Nanobody designs against a Rhodoblastus sphagnicola lipoyl-binding domain

Target, from a lipoyl-binding domain-containing protein: MAGAGDEVAPLAGSVQSVDVTLGQAVKAGDKIVTIEAMKMKTEVHAHGEGKVVAIAVKAGDSVDTGAVLLTLA

Starting nanobody (VHH): QVQLVESGGGLVQAGGSLRLSCAASGYTSSIAAMGWFRQAPGKEREGVAAMSFIYDFILYADSVKGRFTISRDKGKNTVYLQMDSLKPEDTATYYCAAIPLGFSREEDYQWGQGTQVTVSS

A model of the two together, with the target as the first chain:
Amino acid sequence: MAGAGDEVAPLAGSVQSVDVTLGQAVKAGDKIVTIEAMKMKTEVHAHGEGKVVAIAVKAGDSVDTGAVLLTLA
Amino acid sequence: QVQLVESGGGLVQAGGSLRLSCAASGYTSSIAAMGWFRQAPGKEREGVAAMSFIYDFILYADSVKGRFTISRDKGKNTVYLQMDSLKPEDTATYYCAAIPLGFSREEDYQWGQGTQVTVSS
Repeated sequence: MAGAGDEVAPLAGSVQSVDVTLGQAVKAGDKIVTIEAMKMKTEVHAHGEGKVVAIAVKAGDSVDTGAVLLTLA
Repeated sequence: QVQLVESGGGLVQAGGSLRLSCAASGYTSSIAAMGWFRQAPGKEREGVAAMSFIYDFILYADSVKGRFTISRDKGKNTVYLQMDSLKPEDTATYYCAAIPLGFSREEDYQWGQGTQVTVSS
């Protein structure tokens, strides 16, 4: 369930890469995850800022719309 | 019964414009996203543009960025593809697709029958 600091998949698809690591400082607009959705690769960019405190997915995972990808604090 | 109906295809000169539309009906659950694909003879179907109905997120294939615009009617399961600055390589059958909420796999997509777009040089 998405909450404060969560960054979520905007479309259903598969995770191609997680582009940040635990503890990394992230600013709004930074690339955080690359997914394949509707046969197109797309970069998910952070909406918030903070340090990466949790990563909920890995390359190869399927995600639904709204699935939590990672959390910033 | 779920149905997606595309319209707006046709023959147009290079540099011209067309506007495709797709209306989805028969859904009893929410649609999470809709998008457009295309397939030219002898080629694999490729994604063109997509939008989330849940989040403020739109994506385009690199080959159409800046030329095509996806949009929707607020409160309806209808999407549009405005295609400007058309090129002969845009010639294809264009398909509308929908992903119901809670589904993530391409085999779960709902597909229209397609509309032909032909761009002459």

The site spans the target's Val8 to Ala12, Ala37 to Val44 and Val63 to Gly66, a mix of strands and loops. The starting nanobody sets CDR2 against target Pro10, Leu11, Thr42 and Thr65. Its framework and CDR3 meet target Met38, Lys39 and Met40, and CDR3 also reaches target Asp64. Residues are numbered sequentially along each chain, not by an antibody scheme.

All structures here are predicted, and every verdict on binding is computed from their interfaces, not measured. Each variant changes the nanobody and is compared with its parent, the best design up to that point.

Variant 1. Ser52→Asn with Ser104→Asn gives a large predicted loss. In the parent, Ser52 in CDR2 hydrogen-bonds to the backbone of target Pro10 and touches Leu11, while Ser104 in CDR3 bonds to target Asp64. Asparagine can also form hydrogen bonds, but it is longer and may not fit. The variant cannot be placed reliably on the target, so neither change can be singled out.

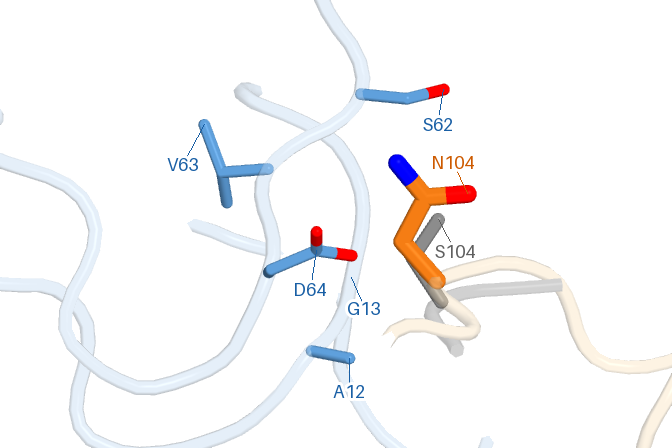
Ser104→Asn near target Ala12, Val63 and Asp64, with the old side chain gray, the new one orange and target residues blue. In every panel, a dashed line is a polar contact in that particular model; the description keeps to bonds found in a majority of the models.

Variant 2. With Phe57→His and Ile99→Leu, the nanobody is more likely to bind, by the model. Phe57 in CDR2 lies against target Pro10, Leu11 and Thr42. Histidine keeps the Pro10 contact and hydrogen-bonds to Thr42, plausibly suiting a spot that is partly polar. In CDR3, Leu99 gives up isoleucine's contact with target Met38 and only grazes Ala12. Their separate effects are unknown, and both are carried forward.

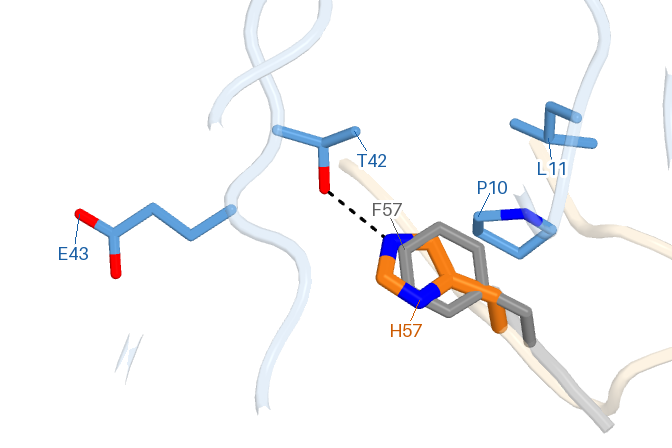
Phe57→His beside target Pro10, Leu11 and Thr42.

Variant 3. Tyr109→Lys is a predicted loss. The CDR3 tyrosine rests on target Met38, whereas lysine finds no stable partner. Binder Ser104 also loses its bond to target Asp64, and binder Glu106 its salt bridge to target Lys39. A new backbone hydrogen bond between binder Arg45 and Lys39 does not compensate. A charged tip is probably a poor neighbor for methionine.

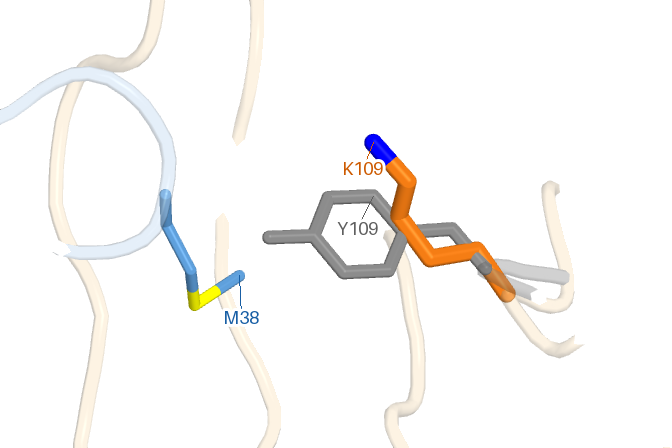
Tyr109→Lys next to target Met38.

Variant 4. Ala33→Ile and Ser104→Ala leave the design less likely to bind, by the model. Ala33 in CDR1 only brushes target Leu11 and Met38. Isoleucine reaches Leu11 and Ala12, but binder Ser52 loses its own contact with Leu11. Ala104 has no hydroxyl to bond with target Asp64. Crowding, the missing bond or both could be responsible.

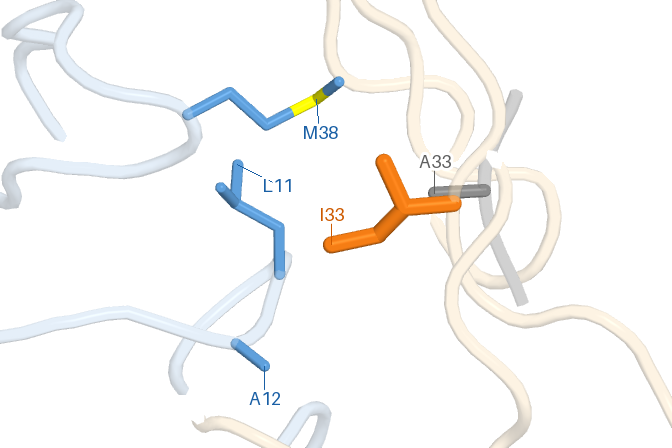
Ala33→Ile among target Leu11, Ala12 and Met38.

Variant 5. Pairing Ala50→Phe with Ile58→Thr, both in CDR2, brings a large predicted loss, and no dependable pose emerges. In the parent, Ala50 sits against target Met38 and Ile58 just skims target Thr42. A phenyl ring may well be too big for the space a methyl group fills, though the two changes are not tested apart.

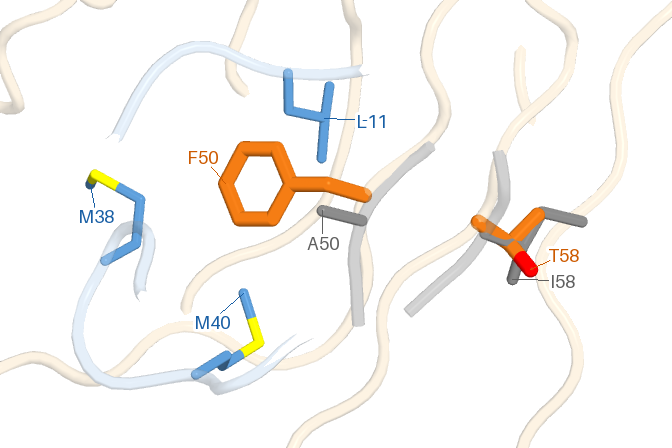
Ala50→Phe and Ile58→Thr, with target Leu11, Met38 and Met40.

Variant 6. Phe53→Leu in CDR2 and Pro100→Leu in CDR3 yield a predicted gain. Neither position holds a steady contact with the target, before or after. Binder Ile54 even loses target Thr65, and binder Ser104 its bond to target Asp64. The contacts do not explain the gain, which may come from altered loop shape. This variant becomes the parent.

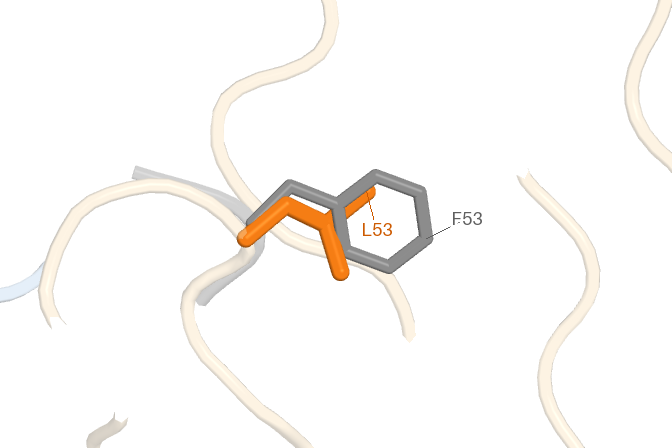
Phe53→Leu, with no target residue close enough to draw.

Variant 7. Tyr55→His with Ser104→Thr is less likely to bind, by the model. Tyr55 in CDR2 spreads across target Val8, Pro10, Thr65 and Gly66, and the smaller histidine retains only Pro10. Thr104 sits more firmly against target Ala12 and Asp64 than serine does. The reduced coverage at 55 is the likelier cause, but it is not isolated here.

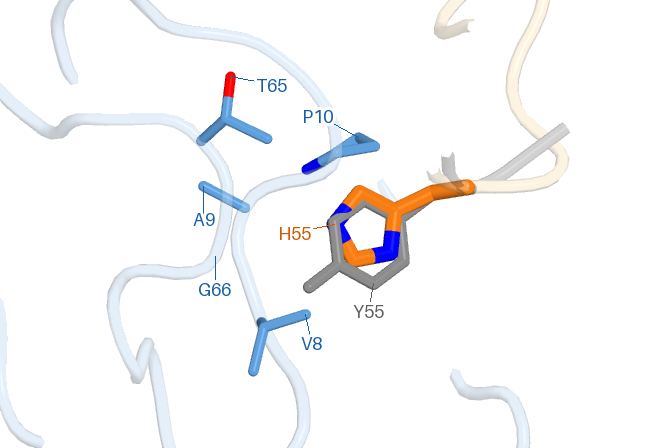
Tyr55→His over target Val8, Pro10, Thr65 and Gly66.

Variant 8. Tyr55→Trp and Glu106→Thr together produce a large predicted loss. Tryptophan still covers target Val8, Pro10 and Gly66, and it hydrogen-bonds to Thr65. In CDR3, the short, neutral Thr106 cannot replace glutamate's salt bridge and hardly reaches target Lys39. Binder Leu59 also loses target Ala37. Breaking the charge pair probably contributes.

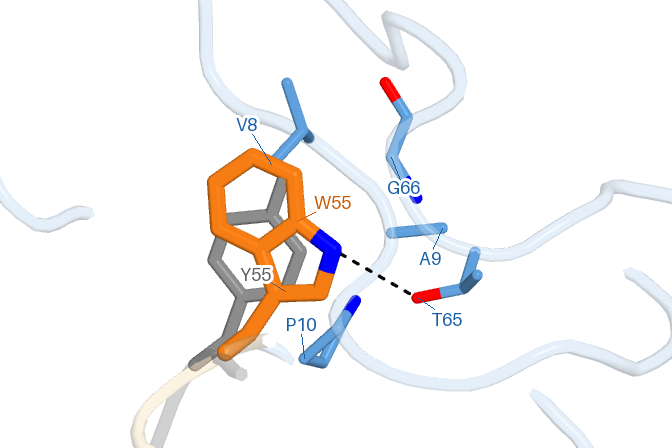
Tyr55→Trp over target Val8, Pro10, Thr65 and Gly66.

Variant 9. Asp56→Pro makes the nanobody more likely to bind, by the model. Neither side chain at this CDR2 position keeps a contact with the target, but nearby binder Ile54 regains target Thr65. Proline restricts the backbone and may hold the loop in a useful shape, although removing the charge could also matter. The change is kept.

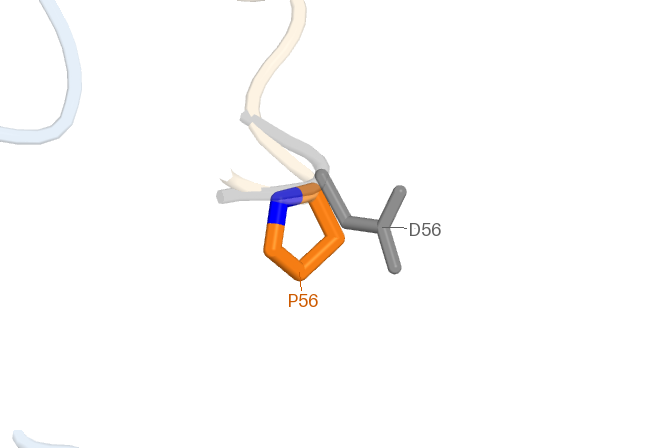
Asp56→Pro, with no target residue within drawing range.

Variant 10. A predicted loss follows Leu59→Pro and Phe103→Ile. Leu59 in CDR2 meets target Ala37, Met40 and Thr42, and proline trades Ala37 for Leu11. Position 103 in CDR3 touches the target only lightly in either form. Binder Ser52 regains target Leu11, but binder Ile54 and Leu101 both leave target Thr65. Proline, which lacks a backbone NH, may disturb the strand, though either change could be the cause.

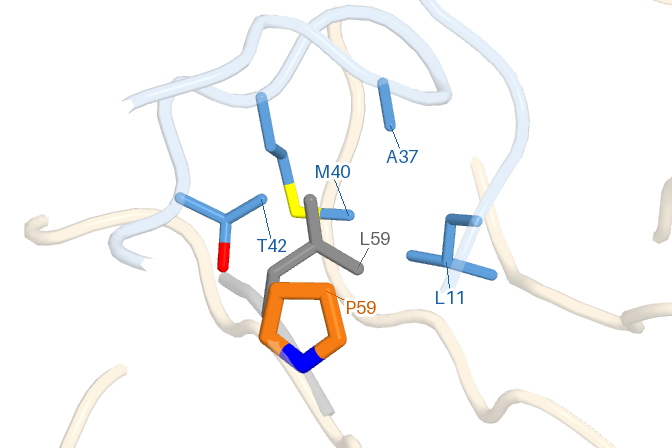
Leu59→Pro near target Leu11, Ala37, Met40 and Thr42.

Variant 11. Tyr55→Lys alone causes a large predicted loss. Lysine touches target Pro10 but gives up tyrosine's contacts with Val8, Thr65 and Gly66, and binder Leu101 loses Thr65 too. A thin, flexible, charged chain seems a poor substitute for a flat ring on this uncharged patch.

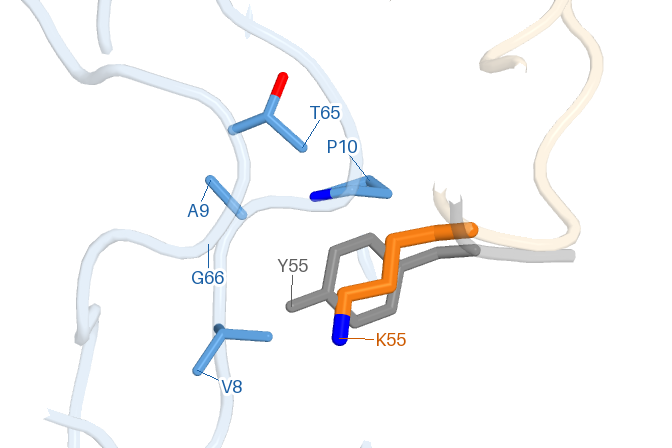
Tyr55→Lys by target Val8, Pro10, Thr65 and Gly66.

Variant 12. Tyr55→Trp, now on its own, is less likely to bind, by the model. The ring covers target Val8, Pro10 and Gly66 but misses Thr65, as do binder Ile54 and Leu101. Binder Leu59 loses target Ala37, while binder Ser52 gains target Leu11. The bulkier ring appears to shift its neighbors. The loss is milder than in variant 8, which hints that Glu106 matters, although the parents differ.

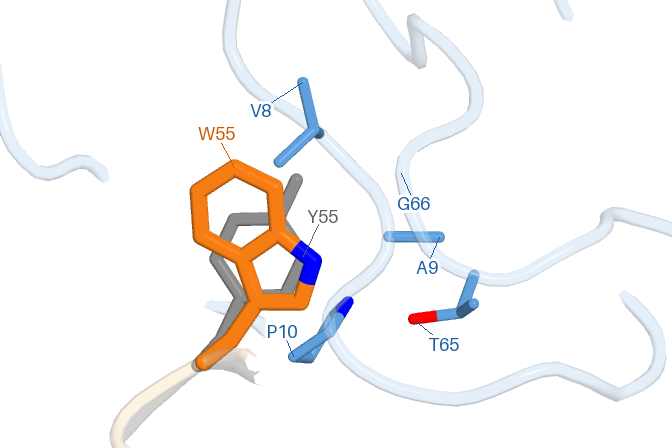
Tyr55→Trp against target Val8, Pro10, Thr65 and Gly66.

Variant 13. Ser52→Met results in a large predicted loss, with no trustworthy placement on the target. Methionine is much longer than serine and lacks the hydroxyl for bonding to the backbone of target Pro10. This single change suggests a tight space that needs a small polar residue, which would also fit variant 1.

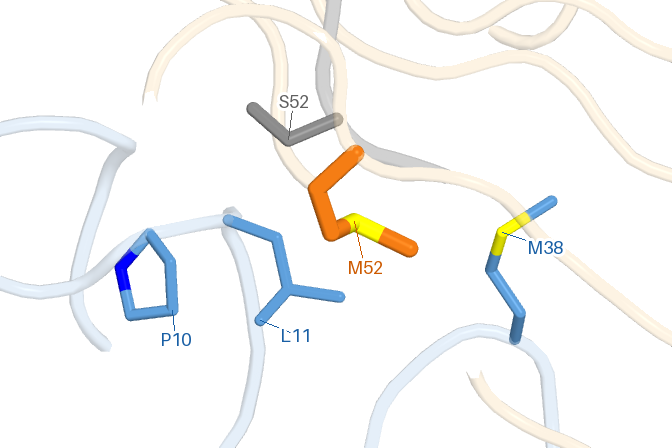
Ser52→Met near target Pro10, Leu11 and Met38.

Variant 14. Leu99→Gln is a predicted gain. Leucine only grazes target Ala12 and Met38, whereas glutamine rests against both and hydrogen-bonds to the Ala12 backbone. Its unbranched stem and amide tip seem to suit a nonpolar spot with an available backbone group. Binder Leu59 loses target Ala37 and binder Leu101 loses target Thr65, so those contacts look dispensable. Gln99 joins the parent.

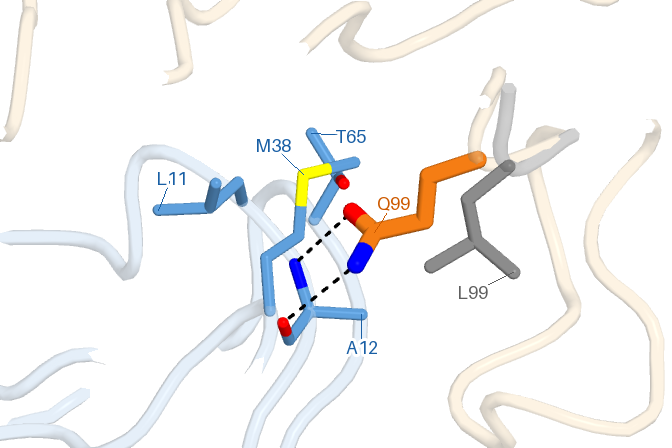
Leu99→Gln among target Leu11, Ala12 and Met38.

Variant 15. With Tyr55→Arg, the design is less likely to bind, by the model. Arginine keeps target Val8 and Pro10 but loses Thr65 and Gly66. Its flat guanidinium group may partly imitate a ring, yet it does not span the patch as tyrosine does.

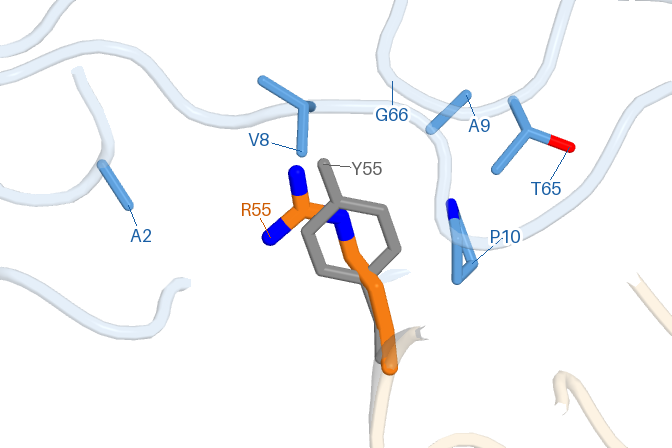
Tyr55→Arg over target Val8, Pro10, Thr65 and Gly66.

Variant 16. Ala32→Met with Tyr109→Met makes no clear predicted difference, and neither is kept. Met32 in CDR1 touches target Thr65 as alanine does, and Met109 takes over tyrosine's contact with target Met38. The backbone bond between binder Arg45 and target Lys39 reappears. Set beside variant 3, this suggests that 109 needs nonpolar bulk but not necessarily a ring.

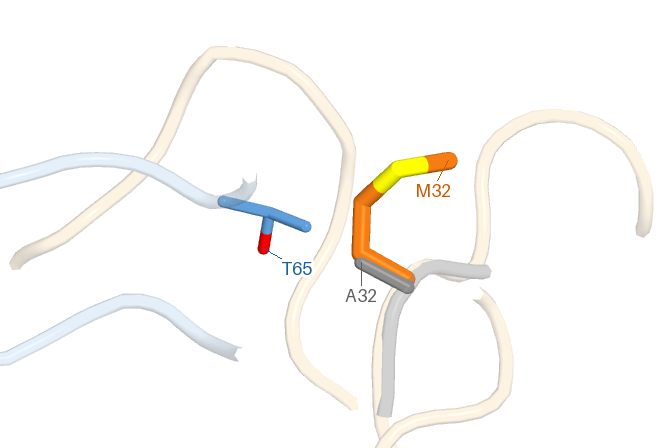
Ala32→Met beside target Thr65.

Variant 17. His57→Ile and Glu107→Lys lead to a large predicted loss. Isoleucine touches target Pro10 and Leu11 but cannot make histidine's hydrogen bond to Thr42. Target Leu11 gains binder Leu59 and loses binder Ala33, while binder Ile54 leaves target Thr65. Position 107 in CDR3 has no steady target contact either way. The lost bond fits variant 2, but the charge reversal may also count.

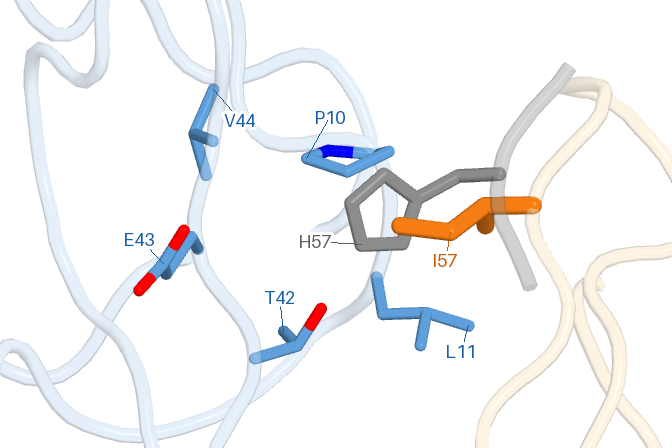
His57→Ile near target Pro10, Leu11 and Thr42.

Variant 18. Ser104→His is about as likely to bind as the parent, by the model. Where serine only skims the target, histidine lies against Ala12 and Ser62 and hydrogen-bonds to Asp64. Binder Arg45 again forms its backbone bond with target Lys39. The added contacts bring no evident benefit, so Ser104 stays.

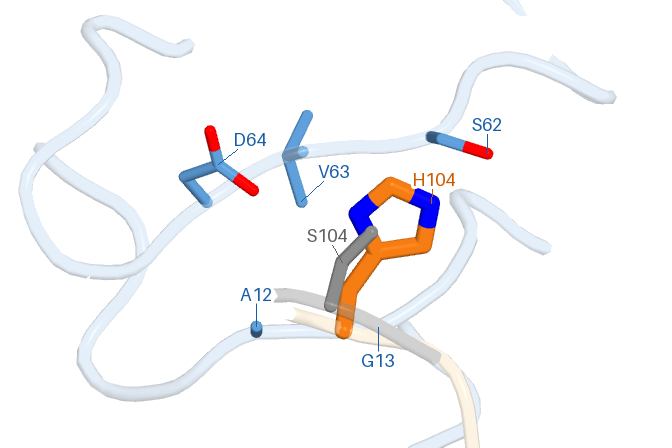
Ser104→His beside target Ala12, Ser62 and Asp64.

Variant 19. Ser52→Tyr with Tyr55→Trp gives a large predicted loss. Tyr52 gives up the bond to the target's Pro10 backbone, bonds to the Ala12 backbone instead, and touches Leu11 and Ala37. Trp55 covers the same patch as tyrosine. Binder His57 and Leu59 gain target Leu11, and binder Tyr109 bonds to the backbone of target Met38. However, binder Ala32 and Ile54 lose target Thr65, and binder Ala33 loses Leu11. The added bulk seems to force a less favorable pose.

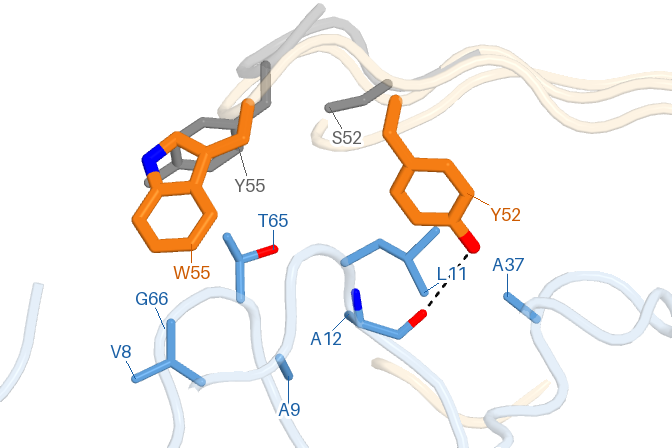
Ser52→Tyr and Tyr55→Trp near target Val8, Leu11, Ala12 and Thr65, with the old binder laid onto the new pose.

The best design overall is variant 14, which carries Phe53→Leu, Asp56→Pro, Phe57→His, Ile99→Gln and Pro100→Leu. By the model, it is far more likely to bind than the starting nanobody, and its interface is predicted with confidence.

Final sequence: QVQLVESGGGLVQAGGSLRLSCAASGYTSSIAAMGWFRQAPGKEREGVAAMSLIYPHILYADSVKGRFTISRDKGKNTVYLQMDSLKPEDTATYYCAAQLLGFSREEDYQWGQGTQVTVSS

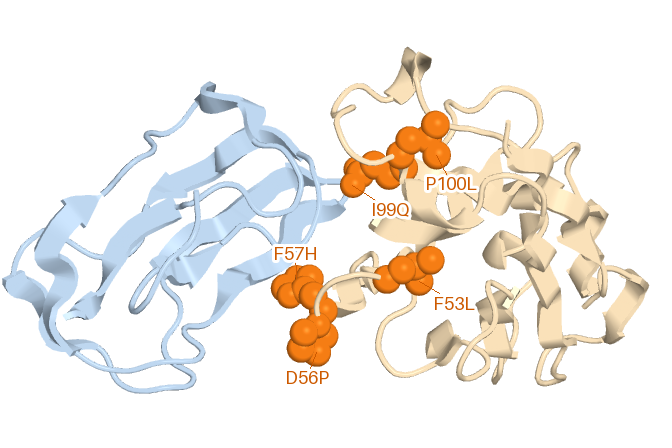
The whole final complex, with the target pale blue, the binder pale orange and side chains that differ from the start as orange spheres.

The predictions favor a close-fitting CDR2 with well-placed hydrogen bonds. Tyr55 spans target Val8, Pro10, Thr65 and Gly66, and every replacement tried there fares worse. Small, polar Ser52 bonds to the target's Pro10 backbone, and Gln99 in CDR3 bonds to its Ala12 backbone. His57 supplies a polar ring for target Thr42, though it is only tested alongside other changes. Pro56 seems to help indirectly.

Around target Met38 and Met40, the predictions favor nonpolar neighbors: binder Phe37, Ala50, Leu59, Ala61, and tyrosine or methionine at 109. An acidic residue at 106 appears useful for pairing with target Lys39. Binder Ala32 and Ile54 meet target Thr65, and binder Ala33 meets target Leu11.

The predictions argue against larger residues at 52, positive charge at 55, lysine at 109 and tryptophan at 55. Paired changes also cast doubt on bulk at 33 or 50 and proline at 59. Extra contacts are not enough in themselves, and a bond to target Asp64 appears optional.